# Design review: a minibinder for a Nocardioides putative sensory transduction regulator

Target, a putative sensory transduction regulator from Nocardioides, or possibly one domain of it: MALLERVVAILEGLEWVVELDDEHPGGMLLEPSDGEAPWPFVAEVDPDEPQVAFYSLLPDEVPEDRREAVAAVLTEANYGLVVGSFEIDLSDGDVRFRTSLDLGRAEVDDAVLAALVSPLVARNLAAMDQWIDGLQAVAGGADPADVLG

Starting minibinder, 93 residues: MEEDFEDDEELLKLFYKIFRKKFGSLRFLWRLKRVPGVKNAKVDGKKVEIEFENEEGRVRVTVETDGRRSRLTFPATPKGLNDYLKAKLRKLR

A model of the two together, with the target as the first chain:
Amino acid sequence: MALLERVVAILEGLEWVVELDDEHPGGMLLEPSDGEAPWPFVAEVDPDEPQVAFYSLLPDEVPEDRREAVAAVLTEANYGLVVGSFEIDLSDGDVRFRTSLDLGRAEVDDAVLAALVSPLVARNLAAMDQWIDGLQAVAGGADPADVLG
Amino acid sequence: MEEDFEDDEELLKLFYKIFRKKFGSLRFLWRLKRVPGVKNAKVDGKKVEIEFENEEGRVRVTVETDGRRSRLTFPATPKGLNDYLKAKLRKLR
């Protein structure tokens, strides 16, 4: 069974509604079965490598004149993280939080794969939940020092 | 029956900007699901089909992009309804 199909099954078992996109191979939008995600939450299974990534996406671009301030906040937030990273594309202001898994040459059964994937989902959502309000405030003009405390 | 409304440049530029990003179609889908009146939306490559429903019935709108330009296609509908639908889609910004 292909890694994509295994990951979809795991996510559905975690009560996510999975919406696939043919234009972006292995990409999928994730929605909770009993509500609405407060930001775009996507997964990507690489078509060639045994790699799975989860992305919480900031809904709006960061304005050009605020990108460096946001990047400073992301750098400080990342310093405290063991799993996952915030990223900004300075060319367009896109901000996201990534958690990911590279199986390499490991062959794992479905139970082990689910155990590896589940915390990547949970930690991703928790990190964005912790930081999204502050990131949006800095994107809108707030001083990074007020968000970083 | 369809009508192409390529003269709404501001709205078409918005769609192009969203679609060109990584996961652009999925980002667009996420936004659509939060627009009141949208009953169904699906992505098929560079094409998003959107079903609106109100007391007058269901209207299907298509947004399509080739990575350079976007096109918005409405069925033949009254201008007031088309203006309403465009206003709803502009909230995706």

The site was a set of target strands carrying L29, V42, Y55 and L57, bordered by acidic residues. Binder helix 2 lay across it, presenting L26 and W30 to nonpolar surface and R27, K33 and R34 to carboxylates. The preceding binder loop reached target E44 and E61, while binder strand 2 sat beside target D22.

All structures and outcomes here were computed, with no assay behind any of them. Substitutions were always in the binder, and each mutant was compared with the baseline, the best design up to that point.

## Strand 2 and the loop before helix 2

The first mutant carried K42R, at a strand 2 lysine with no consistent target contact. Relative to the baseline, it was predicted to be an equivalent binder. R42 found no lasting partner either, although binder K21 gained a salt bridge to target D94. The substitution was not kept.

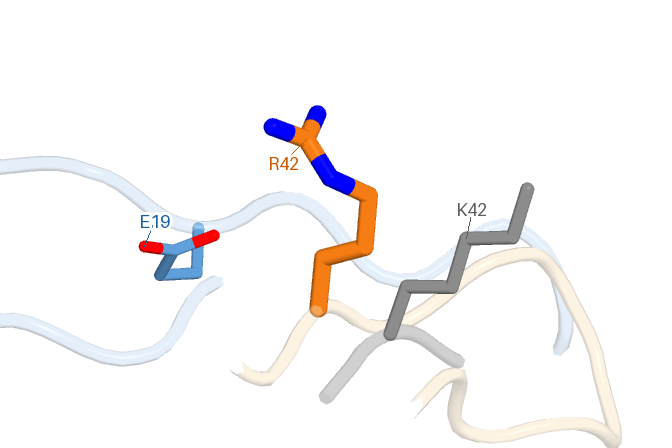
K42R near target E19, with the old side chain in gray, the new one in orange and the target residue in blue. Throughout, dashed lines are the polar contacts of just the one model drawn; a bond that most other predictions lack is treated as absent in the text.

K17W+K22A+F23H+K33H replaced lysines paired with target E61, E44 and E19, plus a phenylalanine resting on target V42, E44 and Y55. Together they greatly weakened predicted binding. The mutant could not be placed reliably and was dropped. Losing so much positive charge against an acidic site was a plausible cause, though no substitution was isolated.

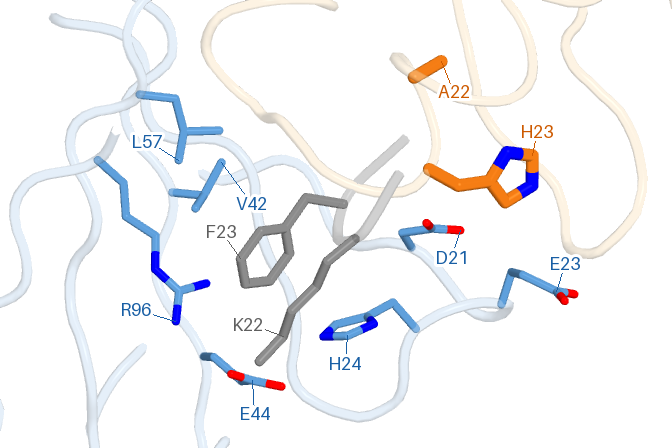
F23H and K22A, laid onto the earlier design's pose, near target V42, E44, L57 and R96.

In K21R+P78Q, the old lysine had lain against target E61 and formed salt bridges with E61 and D92, while the proline had no regular contact. With this pair, the binder ranked above the baseline in predicted binding, and both substitutions were carried forward.

R21 kept target E61, traded D92 for D94 and hydrogen-bonded to the P59 backbone. Other contacts shifted too: binder R27 gained a hydrogen bond to the target L58 backbone, and binder K22 lost target E44. Arginine's ability to serve several acceptors at once probably helped, but Q78, although it made no steady contact, could not be ruled out.

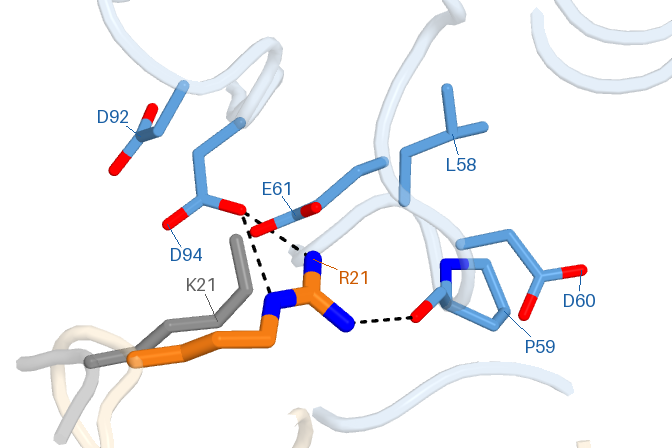
K21R beside target P59, E61, D92 and D94.

## Helix 2 and its flanking contacts

L26I+R27K+K33E+R34K altered the binding face of helix 2. The leucine had covered target G27, M28, L29 and V42, and the basic residues had paired with target D94, E19 and E31, respectively. Once these substitutions were made, the binder was expected to bind far more loosely, so they were discarded. No dependable complex emerged. E33 may have been repelled by target E19 and E31, but any of the changes could have contributed.

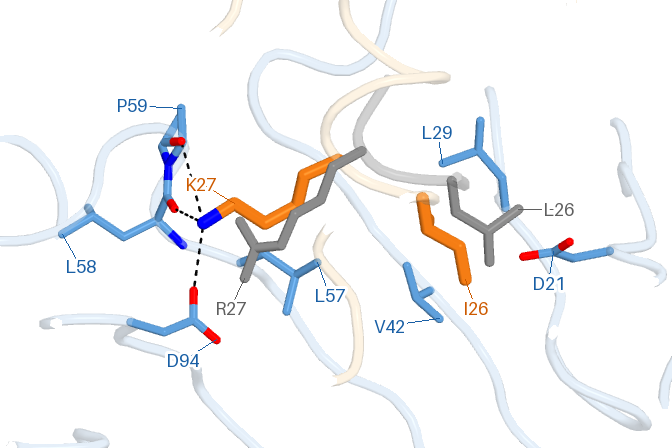
L26I and R27K near target L29, V42, L57 and D94.

F23Q+K42R+D44S+G45S changed both flanks of the helix. Binder F23 had contacted target V42, E44, Y55 and L57, and binder K42 was unpaired. Binder D44 sat near the like charge of target E23, and the binder G45 backbone bonded to target D21. The predicted call was better, and this mutant became the baseline.

Q23 hydrogen-bonded to target E44 while still touching L57. R42 paired with target D22, S44 lay against that same aspartate, and S45 bonded to target E23 through backbone and side chain. Since K42R alone had been neutral, it probably needed the other changes if it helped at all; removing binder D44 may have let the strand settle against this acidic loop.

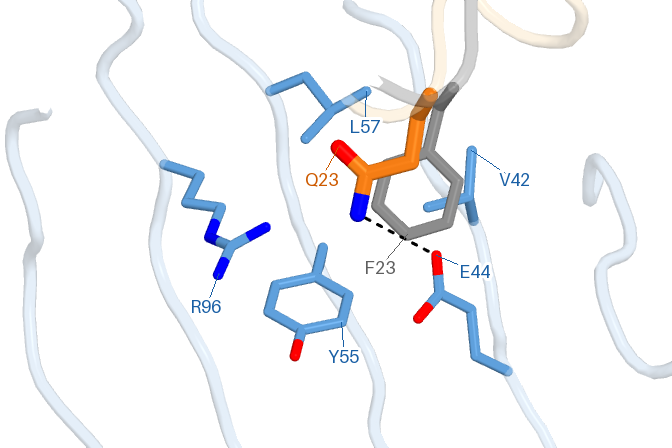
F23Q among target V42, E44, Y55 and L57.

S25R replaced a helix 2 serine that hydrogen-bonded to target D21 and touched E23. Modelled binding deteriorated, and the serine stayed. R25 formed salt bridges with both carboxylates and binder K22 regained target E44, but binder R21 lost target P59 and E61. The longer side chain may have shifted the binder, gaining ion pairs at one edge at the other's expense.

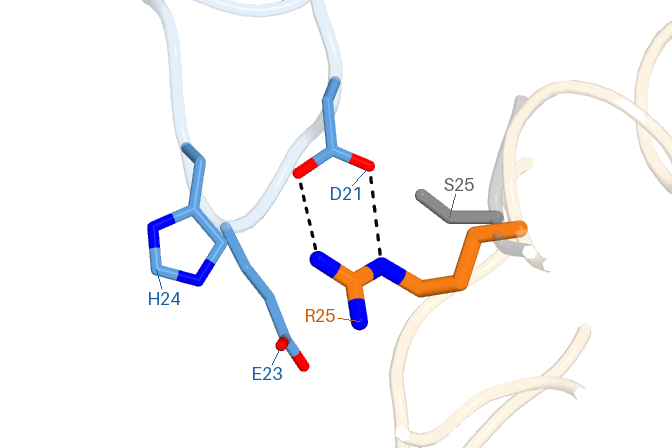
S25R beside target D21, E23 and H24.

Q23T+L26F+R34Q+V43N changed the glutamine bonded to target E44, the leucine over target L29 and V42, the arginine holding target E31, E36 and A37, and a valine that only grazed target D21 to E23. The set made a far poorer predicted binder than the baseline and was rejected. Its placement was uncertain, so crowding by F26 and loss of the R34 salt bridge remained conjectures.

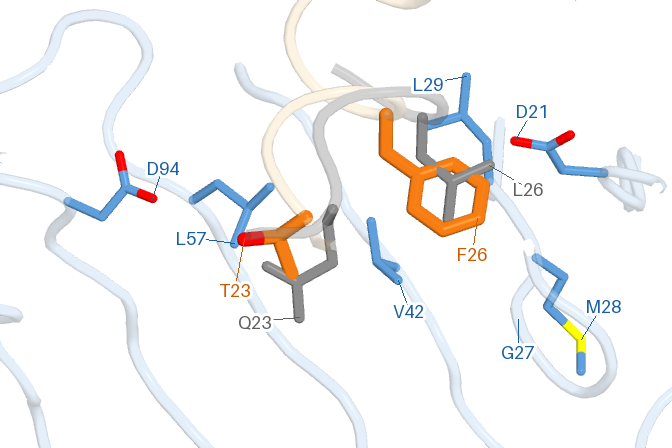
L26F and Q23T near target M28, L29, V42 and L57.

R21M+L26I+R42H+S45F replaced the same leucine, the arginine linking target P59, E61 and D94, and the binder's partners for target D22 and E23. This combination sharply weakened computed binding and was not retained. No trustworthy binding mode was found. Stripping polar partners from both edges could have been enough, so the branched isoleucine could not be blamed alone.

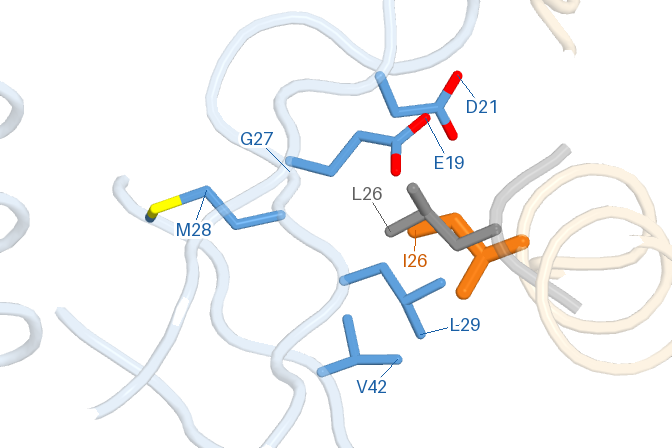
L26I near target G27, M28, L29 and V42.

## The acidic rim

R21F changed only the arginine that bonded to the target P59 backbone and paired with E61 and D94. With it, the binder was predicted to rank below the baseline, which stood. F21 lay against target E61, D92 and D94, and binder Q23 lost target L57. The ring supplied bulk without salt bridges or hydrogen bonds, suggesting that this position depended on polar chemistry.

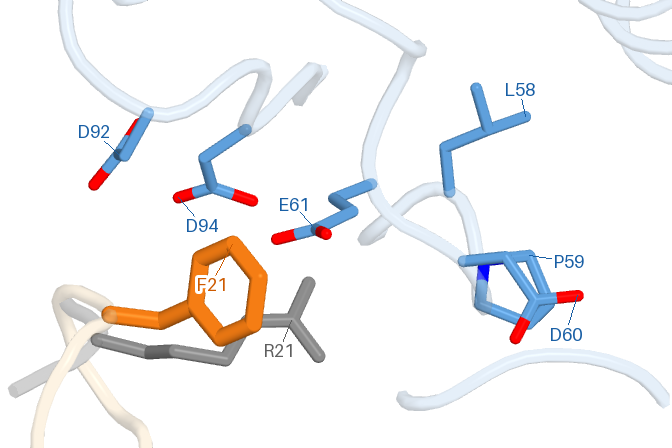
R21F beside target P59, E61, D92 and D94.

K33D reversed the charge of a helix 2 lysine that rested on target E19 and formed a salt bridge with it. With the aspartate in place, the binder was expected to hold the target much more loosely, and lysine was retained. No reliable arrangement was obtained. The likely cause was an attraction turned into repulsion near target E19 and E31, consistent with the earlier mutant containing K33E.

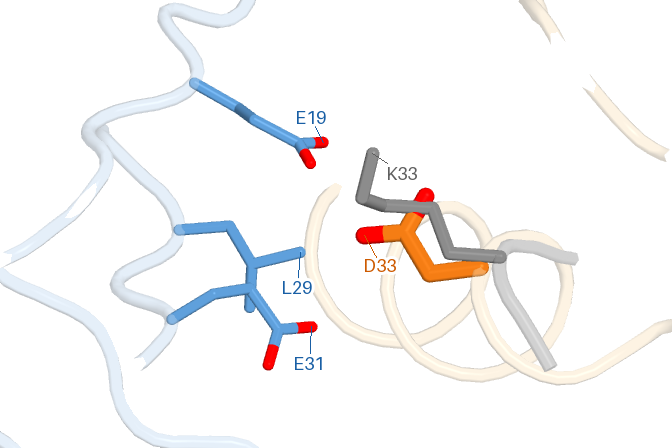
K33D near target E19, L29 and E31.

Q23I+S25Y replaced the side chains hydrogen-bonded to target E44 and D21. The computed call was far worse, and neither was kept. The complex was too uncertain to read contacts from. Isoleucine could not reproduce the glutamine's hydrogen bond, and tyrosine may have been too bulky at position 25, as arginine seemed to be, but the two effects were not separable.

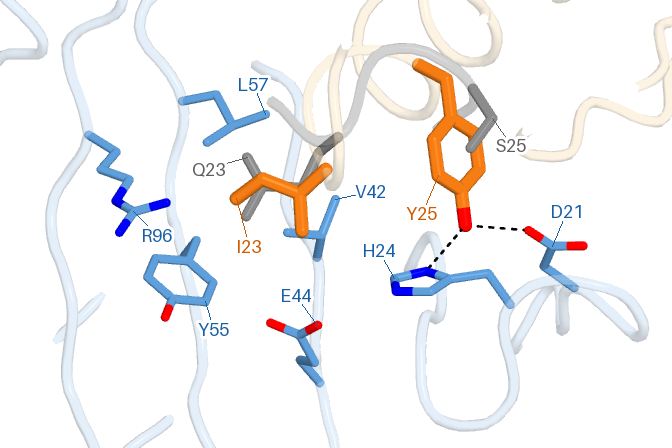
Q23I and S25Y near target D21, H24, E44 and Y55.

## From helix 1 into helix 2

F19K replaced a helix 1 phenylalanine that had no persistent target contact. Predicted binding improved, and K19 joined the baseline. It made no steady contact either, and binder Q23 lost its packing against target L57, so the contacts did not explain the gain. Longer-range attraction to the acidic target was one possibility.

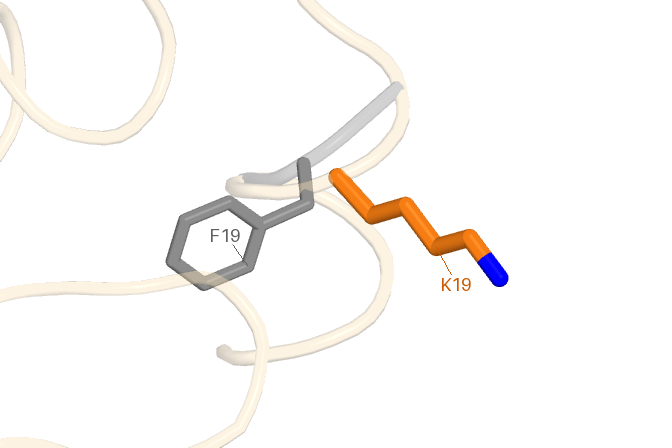
F19K, with no target residue close enough to be drawn.

In K22P+R27K, the old loop lysine had by now paired with target D89, D92 and D94, while the arginine had contacted target L57, the L58 backbone and D94. Relative to the baseline, the pair made a poorer predicted binder and was set aside.

P22 met target H24 instead. K27 kept the arginine's partners and added target P40 and P59, and helix 1 gained salt bridges, yet binder R21 lost target P59 and E61, as it had with S25R. That loss and the missing K22 charge probably outweighed the new contacts.

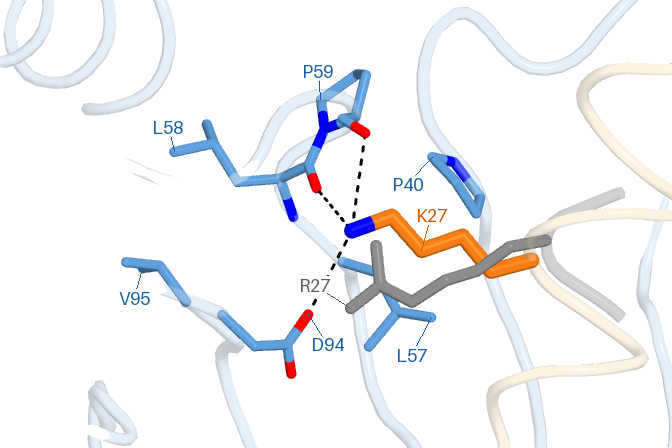
R27K among target P40, L57, L58, P59 and D94.

R20Y replaced a helix 1 arginine that had no stable target partner in this baseline. It strengthened modelled binding and was adopted. Y20 had no stable partner either, leaving the gain unexplained. Because it removed a positive charge, it argued against net charge as a sufficient guide.

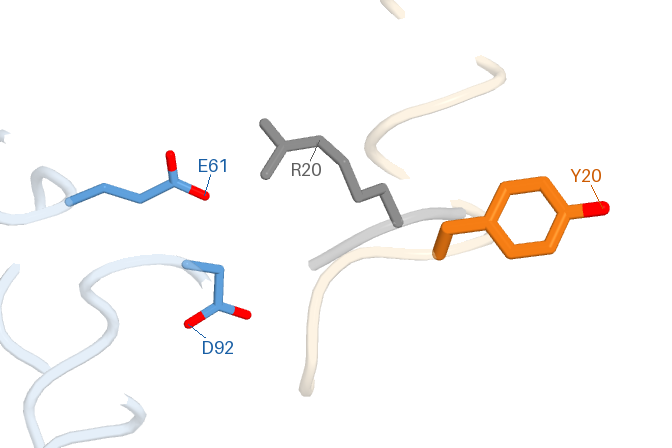
R20Y near target E61 and D92.

R21N+L26Y+W30I+R34D changed the arginines paired with target E61, D94 and E31, the central leucine, and a tryptophan that covered target L29, W39, P40 and P59 while bonding to the A37 and W39 backbone. With these, the binder was predicted to rank far below the baseline, and the set was dropped. It had no credible placement, plausibly because central packing and peripheral charge pairing were disturbed together.

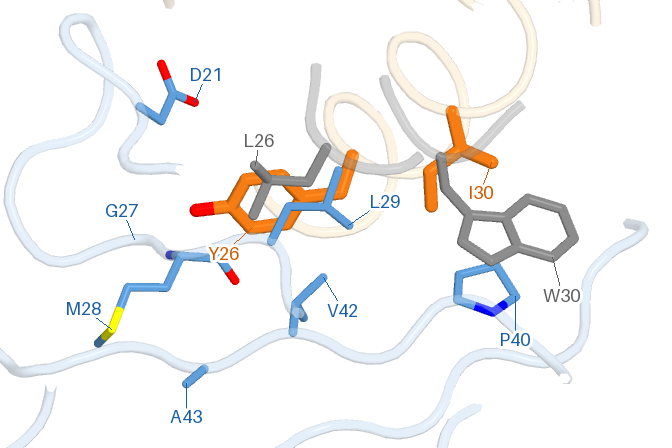
L26Y and W30I near target G27, L29, P40 and V42.

## The whole interface

The best design carried F19K+R20Y+K21R+F23Q+K42R+D44S+G45S+P78Q. It was predicted to bind far better than the starting design, with a confidently modelled interface.

Final sequence: MEEDFEDDEELLKLFYKIKYRKQGSLRFLWRLKRVPGVKNARVSSKKVEIEFENEEGRVRVTVETDGRRSRLTFPATQKGLNDYLKAKLRKLR

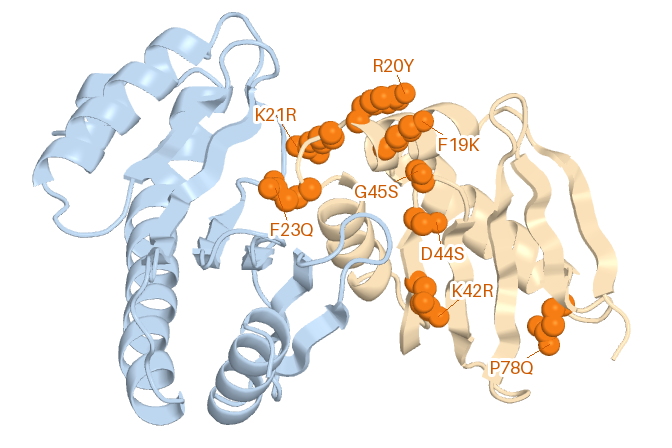
The final complex, with the target in pale blue, the binder in pale orange and side chains that differ from the start as orange spheres.

The predictions favored a nonpolar center on helix 2, with binder L26, L29 and W30 gathered around target L29. Every mutant that altered L26 or W30 fared far worse, although each carried other substitutions as well.

Around that center, they favored basic side chains placed against particular carboxylates: binder R21 with target E61 and D94, K22 with target D89, D92 and D94, R27 with target D94, K33 with target E19, R34 with target E31, and R42 with target D22. Single substitutions supported positions 21 and 33 most directly. Neutral hydrogen-bonding residues suited binder positions 23, 25 and 45, facing target E44, D21 and E23, while binder K19 and Y20 were preferred without steady contact.

The predictions argued against an acidic residue at binder position 33, phenylalanine at 21 and probably bulky side chains at 25. They also disfavored mutants that gained new contacts while pulling binder R21 away from target E61.